# Side-chain replacements in a minibinder against a DUF1641 protein

The target is a DUF1641 domain-containing protein from Pseudomonadaceae, possibly a single domain of it. Its site is a broad, mostly helical surface where hydrophobic side chains lie among polar and charged ones.

Target sequence: MTHPENTPAPPETQELRTALEVTNDVLAILDSGQQEPQESRAALEIAQELLECMEAEITQIMELRAILVAVYRDPEATAHIKSITGAGINASHFVSKGLEVMALMFKEELVALEQPELAVGLVDGQGGAV

Starting binder, 90 residues with two helices: MDENKRLKVKLIVITAFEAFIEITSLALDYLIKLIEEAIELLSSSDDSDDEDDEKVDKEVDKMNDAFQEEFMEKFEEILKDYKKIKKELR

The predicted pose of the binder on its target:
Amino acid sequence: MTHPENTPAPPETQELRTALEVTNDVLAILDSGQQEPQESRAALEIAQELLECMEAEITQIMELRAILVAVYRDPEATAHIKSITGAGINASHFVSKGLEVMALMFKEELVALEQPELAVGLVDGQGGAV
Amino acid sequence: MDENKRLKVKLIVITAFEAFIEITSLALDYLIKLIEEAIELLSSSDDSDDEDDEKVDKEVDKMNDAFQEEFMEKFEEILKDYKKIKKELR
């Protein structure tokens, strides 16, 4: 049996494969029932990797949107090309905004779980009371 | 890691992955439909631009409205479910 040469996935699916592997790794640690500090730190670090995959996807979507904007603004673009690229620009905007909001929210939640004493002070809004 | 923190991290990971998959799937499905529409228009042998142009614009507008509605429903559902479960994990 030869080792399969399917390691290089198509570029559009690489982020999904990475996100799946990271998710499975975190869930395996969390489902093991281990409560050791070393395992807790590893699970939090791997969860941050998943959020980095989301941020990489946001970056790719924003790059696609910039390409669509360039096509949309081309003076040689037909009405059909402008209509289709305009719809793609809208879709890219909604997707990137949604992912950005979720990634930011989850990153803040993970930080609060990692540093609960600091998070309490920050949440008060007057944490430094002069 | 104590049990409550463990469950909260698990919730974040599952929700983030679900959002990643579902939102990316919606975007790909929509982009594929836009590409199919473009290919159909380019494959037309008709040089006319009157009725076909208005038909294309209406179709793309309808597709865009459907995508926006579907995206917002999915996005809000994911967040609503996340916040509900998180509140129960006190």

Every structure and binding effect described here is computed, and nothing has been measured. Each candidate is made from the best design so far, the incumbent, and compared with it. Residues belong to the binder unless marked as the target's.

## Candidate 1

Q: What does R6A+L34K+D52E do to the starting design?

A: It is predicted to destabilize the complex greatly. In helix 1, R6 rests against target L30 and L34 against target A87, while loop residue D52 only grazes target H80. No reliable pose emerges. Burying a lysine in place of leucine could be costly, but the replacements cannot be separated.

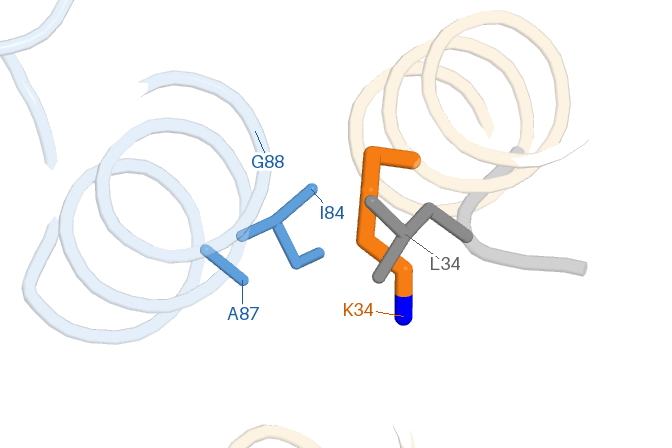
L34K near target I84, A87 and G88, with the old side chain gray, the new one orange and target residues blue. These views use one predicted model apiece and draw its polar contacts as dashes; the discussion ignores those that don't recur across predictions.

## Candidate 2

Q: How does I12V+L41E+F75P fare?

A: Severe destabilization is predicted, with no trustworthy pose. Each original residue makes contact: I12 with target F106 and L110, L41 with target H80, and F75 with target G98, V101 and M102. Proline removes an aromatic ring and may also disrupt helix 2.

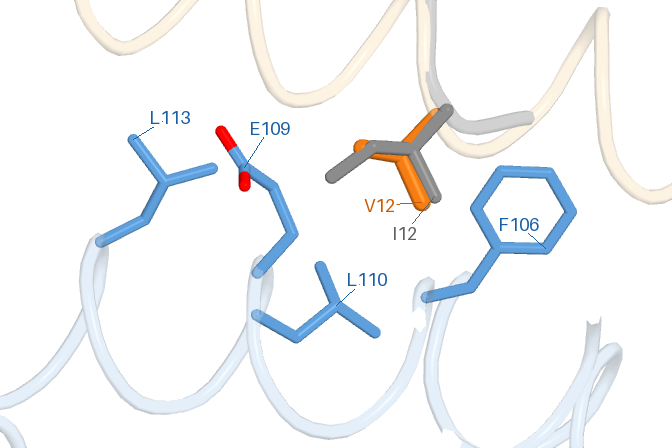
I12V beside target F106, E109, L110 and L113.

## Candidate 3

Q: What follows from K10E+Y82F?

A: The pair is predicted to destabilize the complex strongly, leaving the binder's placement uncertain. K10 forms a salt bridge with target D31, which glutamate would probably repel. Y82 hydrogen-bonds to target E109 through a hydroxyl that phenylalanine lacks.

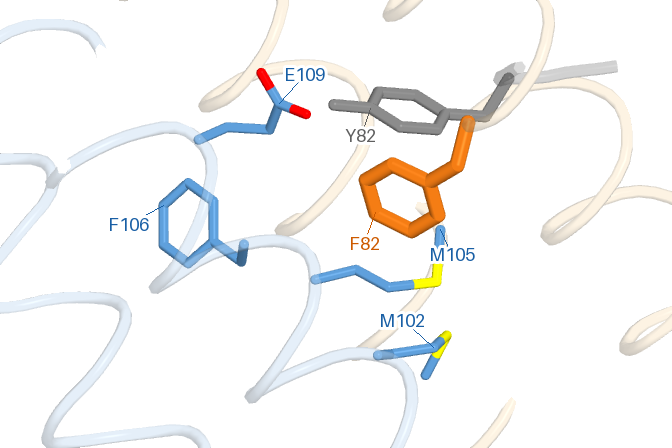
Y82F with target M102, M105, F106 and E109.

## Candidate 4

Q: What about L31F+Q68K, one replacement in each helix?

A: Predicted stability is essentially unchanged, so the start remains the incumbent. L31 has no consistent partner, whereas F31 reaches target L64, G88 and S92. K68 lies against target F94, as glutamine does. The contacts do not explain why the added packing brings no gain.

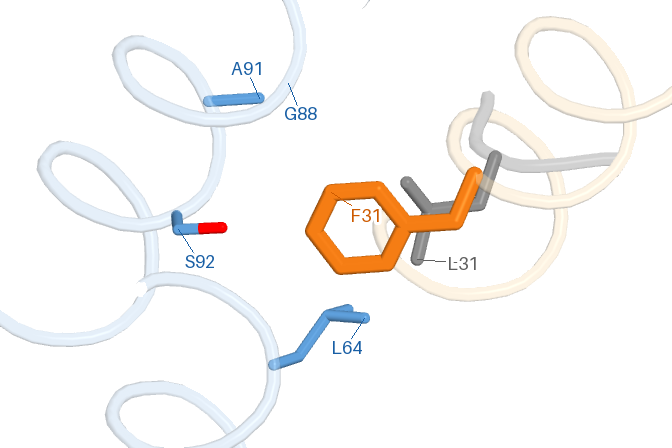
L31F among target L64, G88, A91 and S92.

## Candidate 5

Q: How does the complex respond to R6Y+T24K+Y30V, all in helix 1?

A: It is predicted to be far less stable, and no dependable pose is found. In the incumbent, R6 meets target L30, T24 skims target E57, and Y30 covers target A87 and A91. Valine may be too short to reach those alanines, though any of the replacements could be responsible.

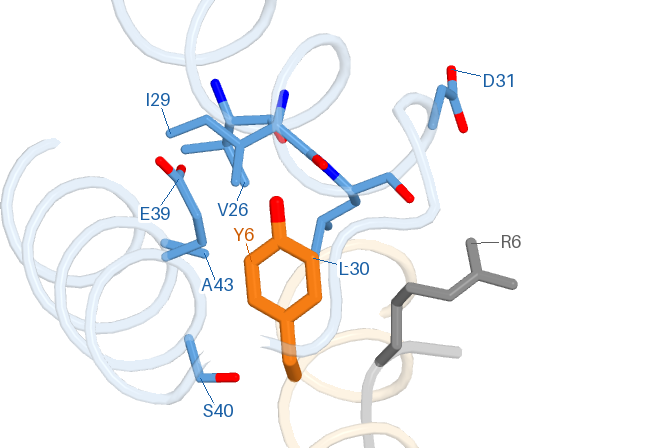
R6Y, laid onto the earlier design's pose, near target L30, D31, E39 and S40.

## Candidate 6

Q: What is the effect of A19M+D57V+Y82W?

A: These replacements are predicted to destabilize the complex sharply. M19 only brushes target M102, against which the smaller alanine sits firmly. V57 gains contact with target S83, and W82 keeps tyrosine's neighbours but loses the hydrogen bond to target E109. Distant hydrogen bonds to target S40 and L113 also vanish, suggesting that added bulk disturbs the binder's seating.

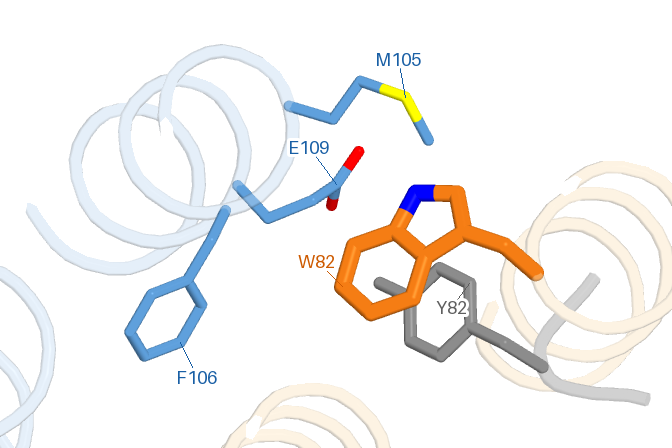
Y82W against target M105, F106 and E109.

## Candidate 7

Q: Where does Q68K+Y82F+K83F, all in helix 2, lead?

A: It is predicted to stabilize the complex and becomes the incumbent. K68 keeps target F94 and adds a hydrogen bond to target N90. F82 retains only target M105, and F83 has no regular partner. Lysine's long chain and terminal amine plausibly suit this spot, but its bond is absent in candidate 4, so the credit stays shared. The tolerance of Y82F here points to K10E as the likelier problem in candidate 3.

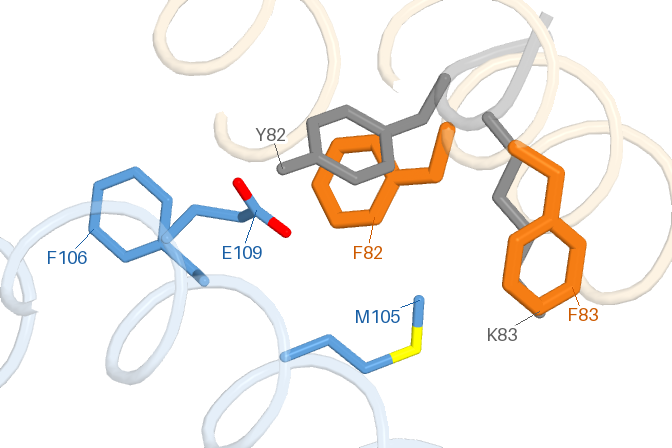
Y82F+K83F near target M105, F106 and E109.

## Candidate 8

Q: What does E37H+L41F do late in helix 1?

A: The prediction is a large destabilization. Position 37 makes only glancing contact with target I84 either way. L41 touches target H80 and I81, but F41 loses the latter. A rigid ring may fit less well than leucine, although this small change hardly explains so large an effect.

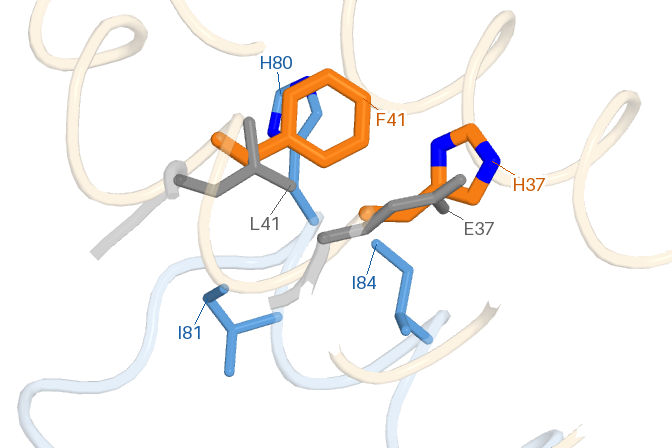
E37H+L41F by target H80, I81 and I84, with the old binder laid onto the new pose.

## Candidate 9

Q: How does I21Y+M72H compare with the incumbent?

A: It is predicted to destabilize the complex severely. I21 contacts target L16 and M72 contacts target F94, while neither new side chain finds a lasting partner. F17 also loses target T23. The more polar rings apparently fail to reproduce the hydrophobic fit.

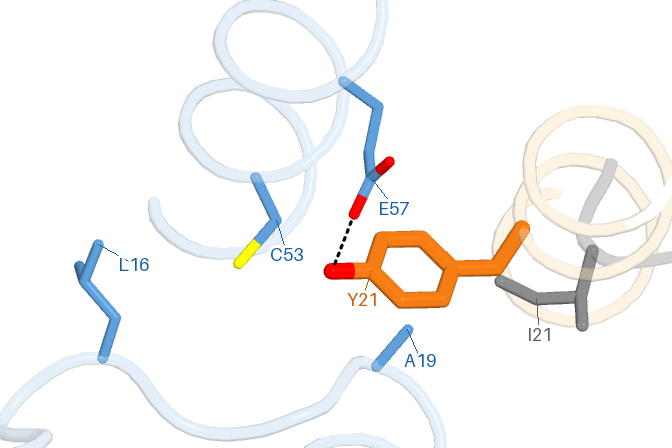
I21Y with target L16, A19, C53 and E57.

## Candidate 10

Q: What happens with F20L+F82Y, which restores the original tyrosine?

A: Together they are predicted to stabilize the complex, and both are carried forward. In helix 1, L20 keeps target M54 and E57, gives up target I58, L99 and M102, and gains target C53. Y82 and T15 both regain target F106, and A19 recovers target M102. The smaller leucine may let the helix settle better, but neither replacement is tested alone.

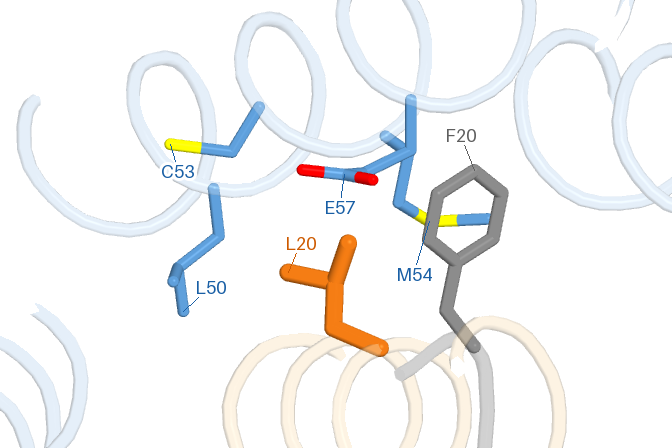
F20L among target L50, C53, M54 and E57, with the old binder laid onto the new pose.

## Candidate 11

Q: What comes of V9Y+I32W in helix 1?

A: The complex is predicted to be about as stable as before, and the incumbent stays. Y9 exchanges valine's partners, target A43 and L44, for target L113. W32 remains against target L64. Both positions seem to have room for larger residues.

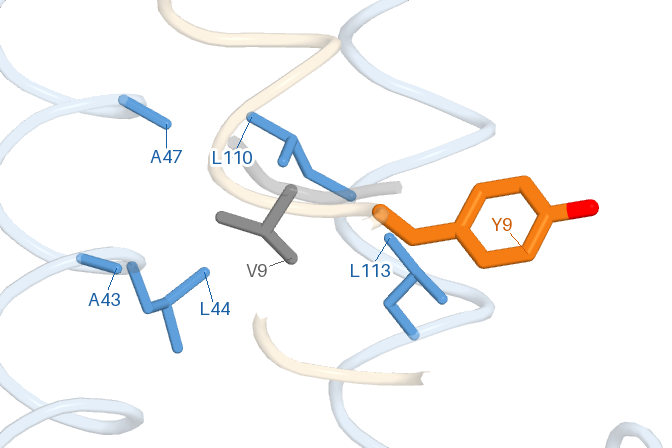
V9Y near target A43, L44, L110 and L113.

## Candidate 12

Q: How does Y30M+I32G+F75G turn out?

A: A steep loss of stability is predicted, and the binder cannot be placed reliably. Y30 normally contacts target A91. The glycines remove side chains that meet target L64 (from I32) and target G98 and M102 (from F75), and their flexibility probably weakens both helices.

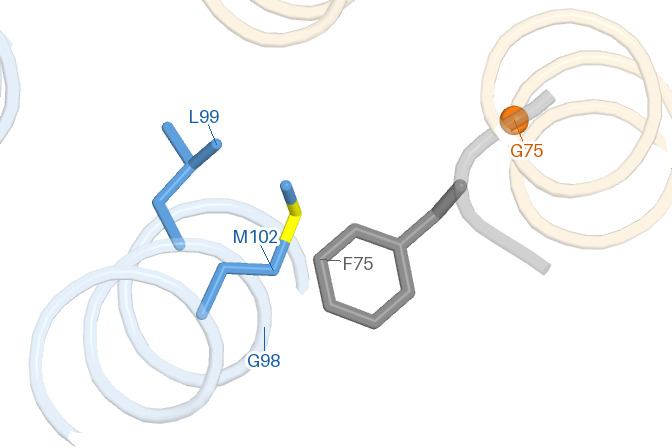
F75G opposite target G98, L99 and M102.

## Candidate 13

Q: What does I12W+K86H change?

A: It is predicted to destabilize the complex. W12 holds target F106 but loses target L110, and nearby V9 and V13 lose target L44 and A47, respectively. In helix 2, the salt bridge from K86 to target E109 becomes a histidine hydrogen bond. Crowding, weaker charge pairing or both could account for the result.

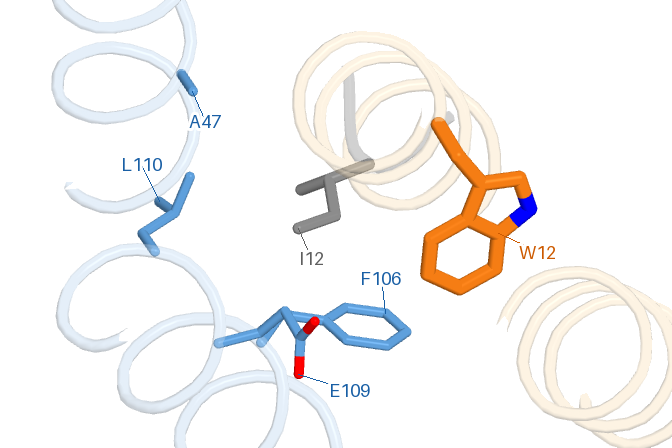
I12W beside target A47, F106, E109 and L110.

## Candidate 14

Q: What is the outcome of A16L+D53I?

A: This pair is predicted to stabilize the complex, giving a new incumbent. A16 touches only target F106, whereas L16 also reaches target L50, L51 and M54. In helix 2, I53 rests on target A79, which aspartate merely grazes. Leucine probably fills spare hydrophobic space, and isoleucine suits a nonpolar neighbour, but their separate contributions are unknown.

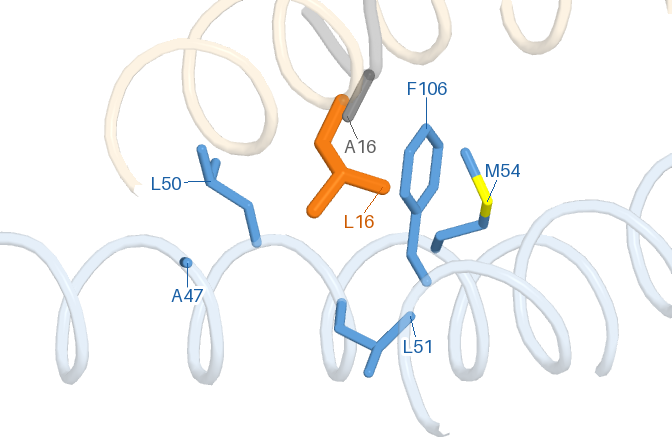
A16L among target A47, L50, L51, M54 and F106.

## Candidate 15

Q: How does I12P+A27L+L41V, along helix 1, affect the complex?

A: Strong destabilization is predicted. L27 adds target I61, A91 and S92 to alanine's contact with target V95. However, P12 leaves target F106 and L110 for target E109, V41 loses target I81, and K5 releases target L113 as the binder moves. Proline may distort the helix, masking any benefit of L27.

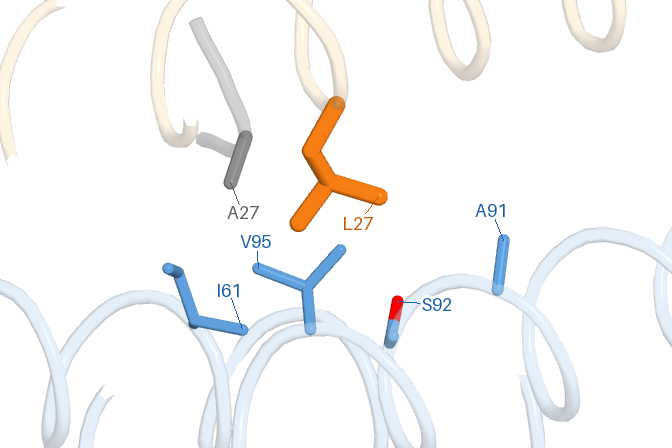
A27L with target I61, A91, S92 and V95.

## Candidate 16

Q: What results from K68R+I78V in helix 2?

A: The replacements are predicted to destabilize the complex. R68 stays on target F94 but lacks lysine's hydrogen bond to target N90. Position 78 scarcely reaches target M102 in either form. On helix 1, I35 loses target L64, I67 and L68, so part of the cost may be indirect.

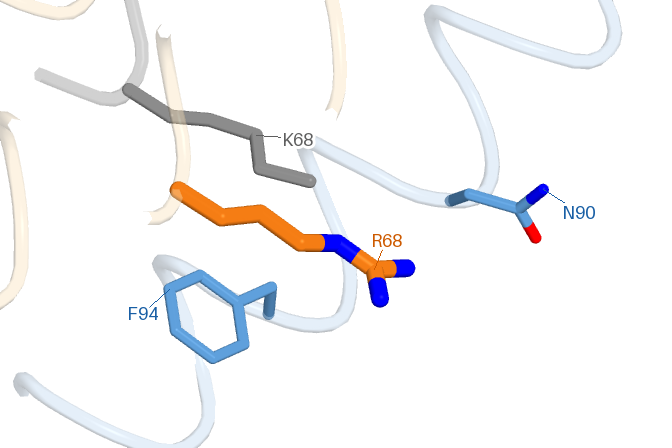
K68R beside target N90 and F94.

## Candidate 17

Q: How does I35H+D57T perform?

A: It is predicted to leave the complex much less stable. I35 nestles against target L64, I67 and L68, while H35 makes no persistent contact. T57 preserves aspartate's hydrogen bond to target S83. The likelier cause is therefore a polar histidine facing a hydrophobic patch.

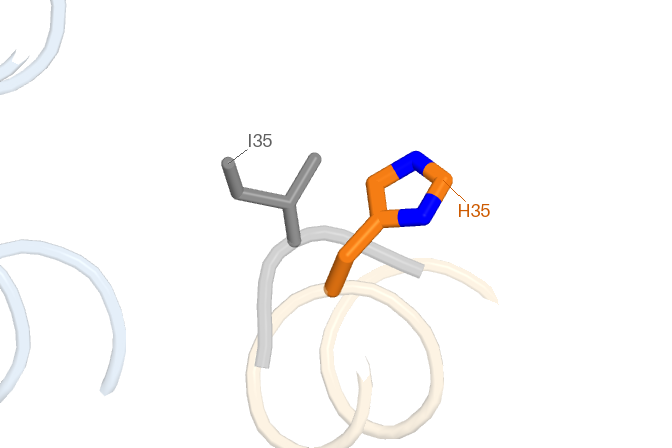
I35H, with the old binder laid onto the new pose and no target residue close enough to draw.

## Candidate 18

Q: What does V9A+E22K+R90L do?

A: It is predicted to destabilize the complex greatly. A9 trades target A43 and L44 for target L113, against which K5 no longer packs. Position 22 in helix 1 and terminal position 90 have no stable partners before or after. Y9 makes the same trade in candidate 11 without penalty, so the contacts leave this result largely unexplained.

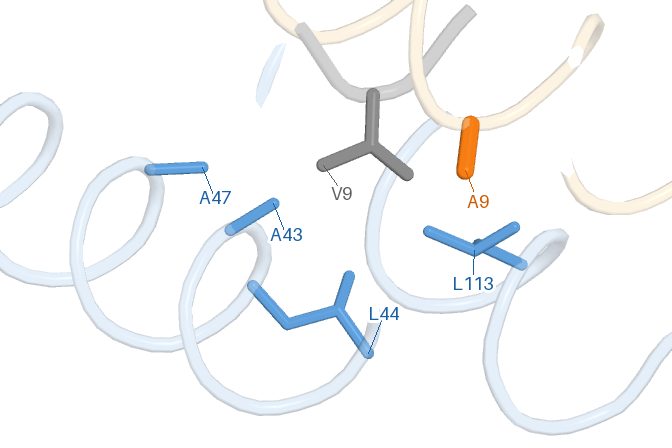
V9A near target A43, L44, A47 and L113.

## What this target wants

The best design is candidate 14, which carries A16L+F20L+D53I+Q68K+K83F and is predicted to form a far more stable complex than the start.

Final sequence: MDENKRLKVKLIVITLFEALIEITSLALDYLIKLIEEAIELLSSSDDSDDEDIEKVDKEVDKMNDAFKEEFMEKFEEILKDYFKIKKELR

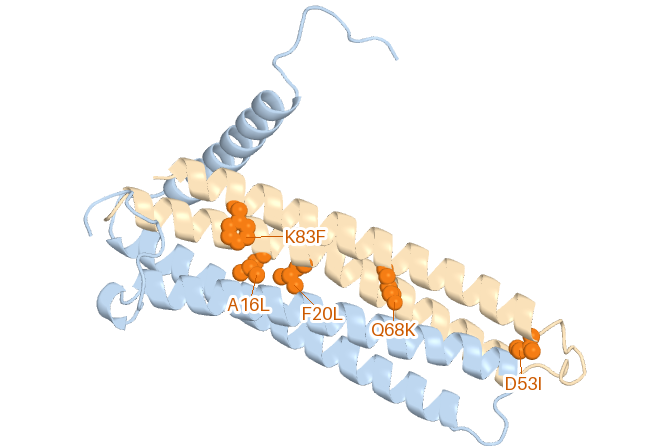
The final complex, with the target pale blue, the binder pale orange and side chains that differ from the start as orange spheres.

The predictions favor a long hydrophobic face on helix 1, built largely from medium-sized aliphatic side chains. I12 meets target F106 and L110, while L16 and L20 share target L50 and M54. Farther along, I35 covers target L64, I67 and L68, and L41 meets target H80 and I81. On helix 2, they favor nonpolar I53 beside target A79, with aromatic F75 and Y82 along the target's stretch from G98 to F106.

The favored polar partners are K10 for target D31, K68 for target N90 and K86 for target E109. Because the replacements come in groups, each preference is an inference.

The predictions disfavor proline or glycine in the contacting helices, polar residues facing hydrophobic patches, and a negative charge beside target D31. Extra bulk appears useful where there is hydrophobic space to fill, as at position 16, while larger rings at positions 12 and 41 occur only in candidates predicted to destabilize the complex.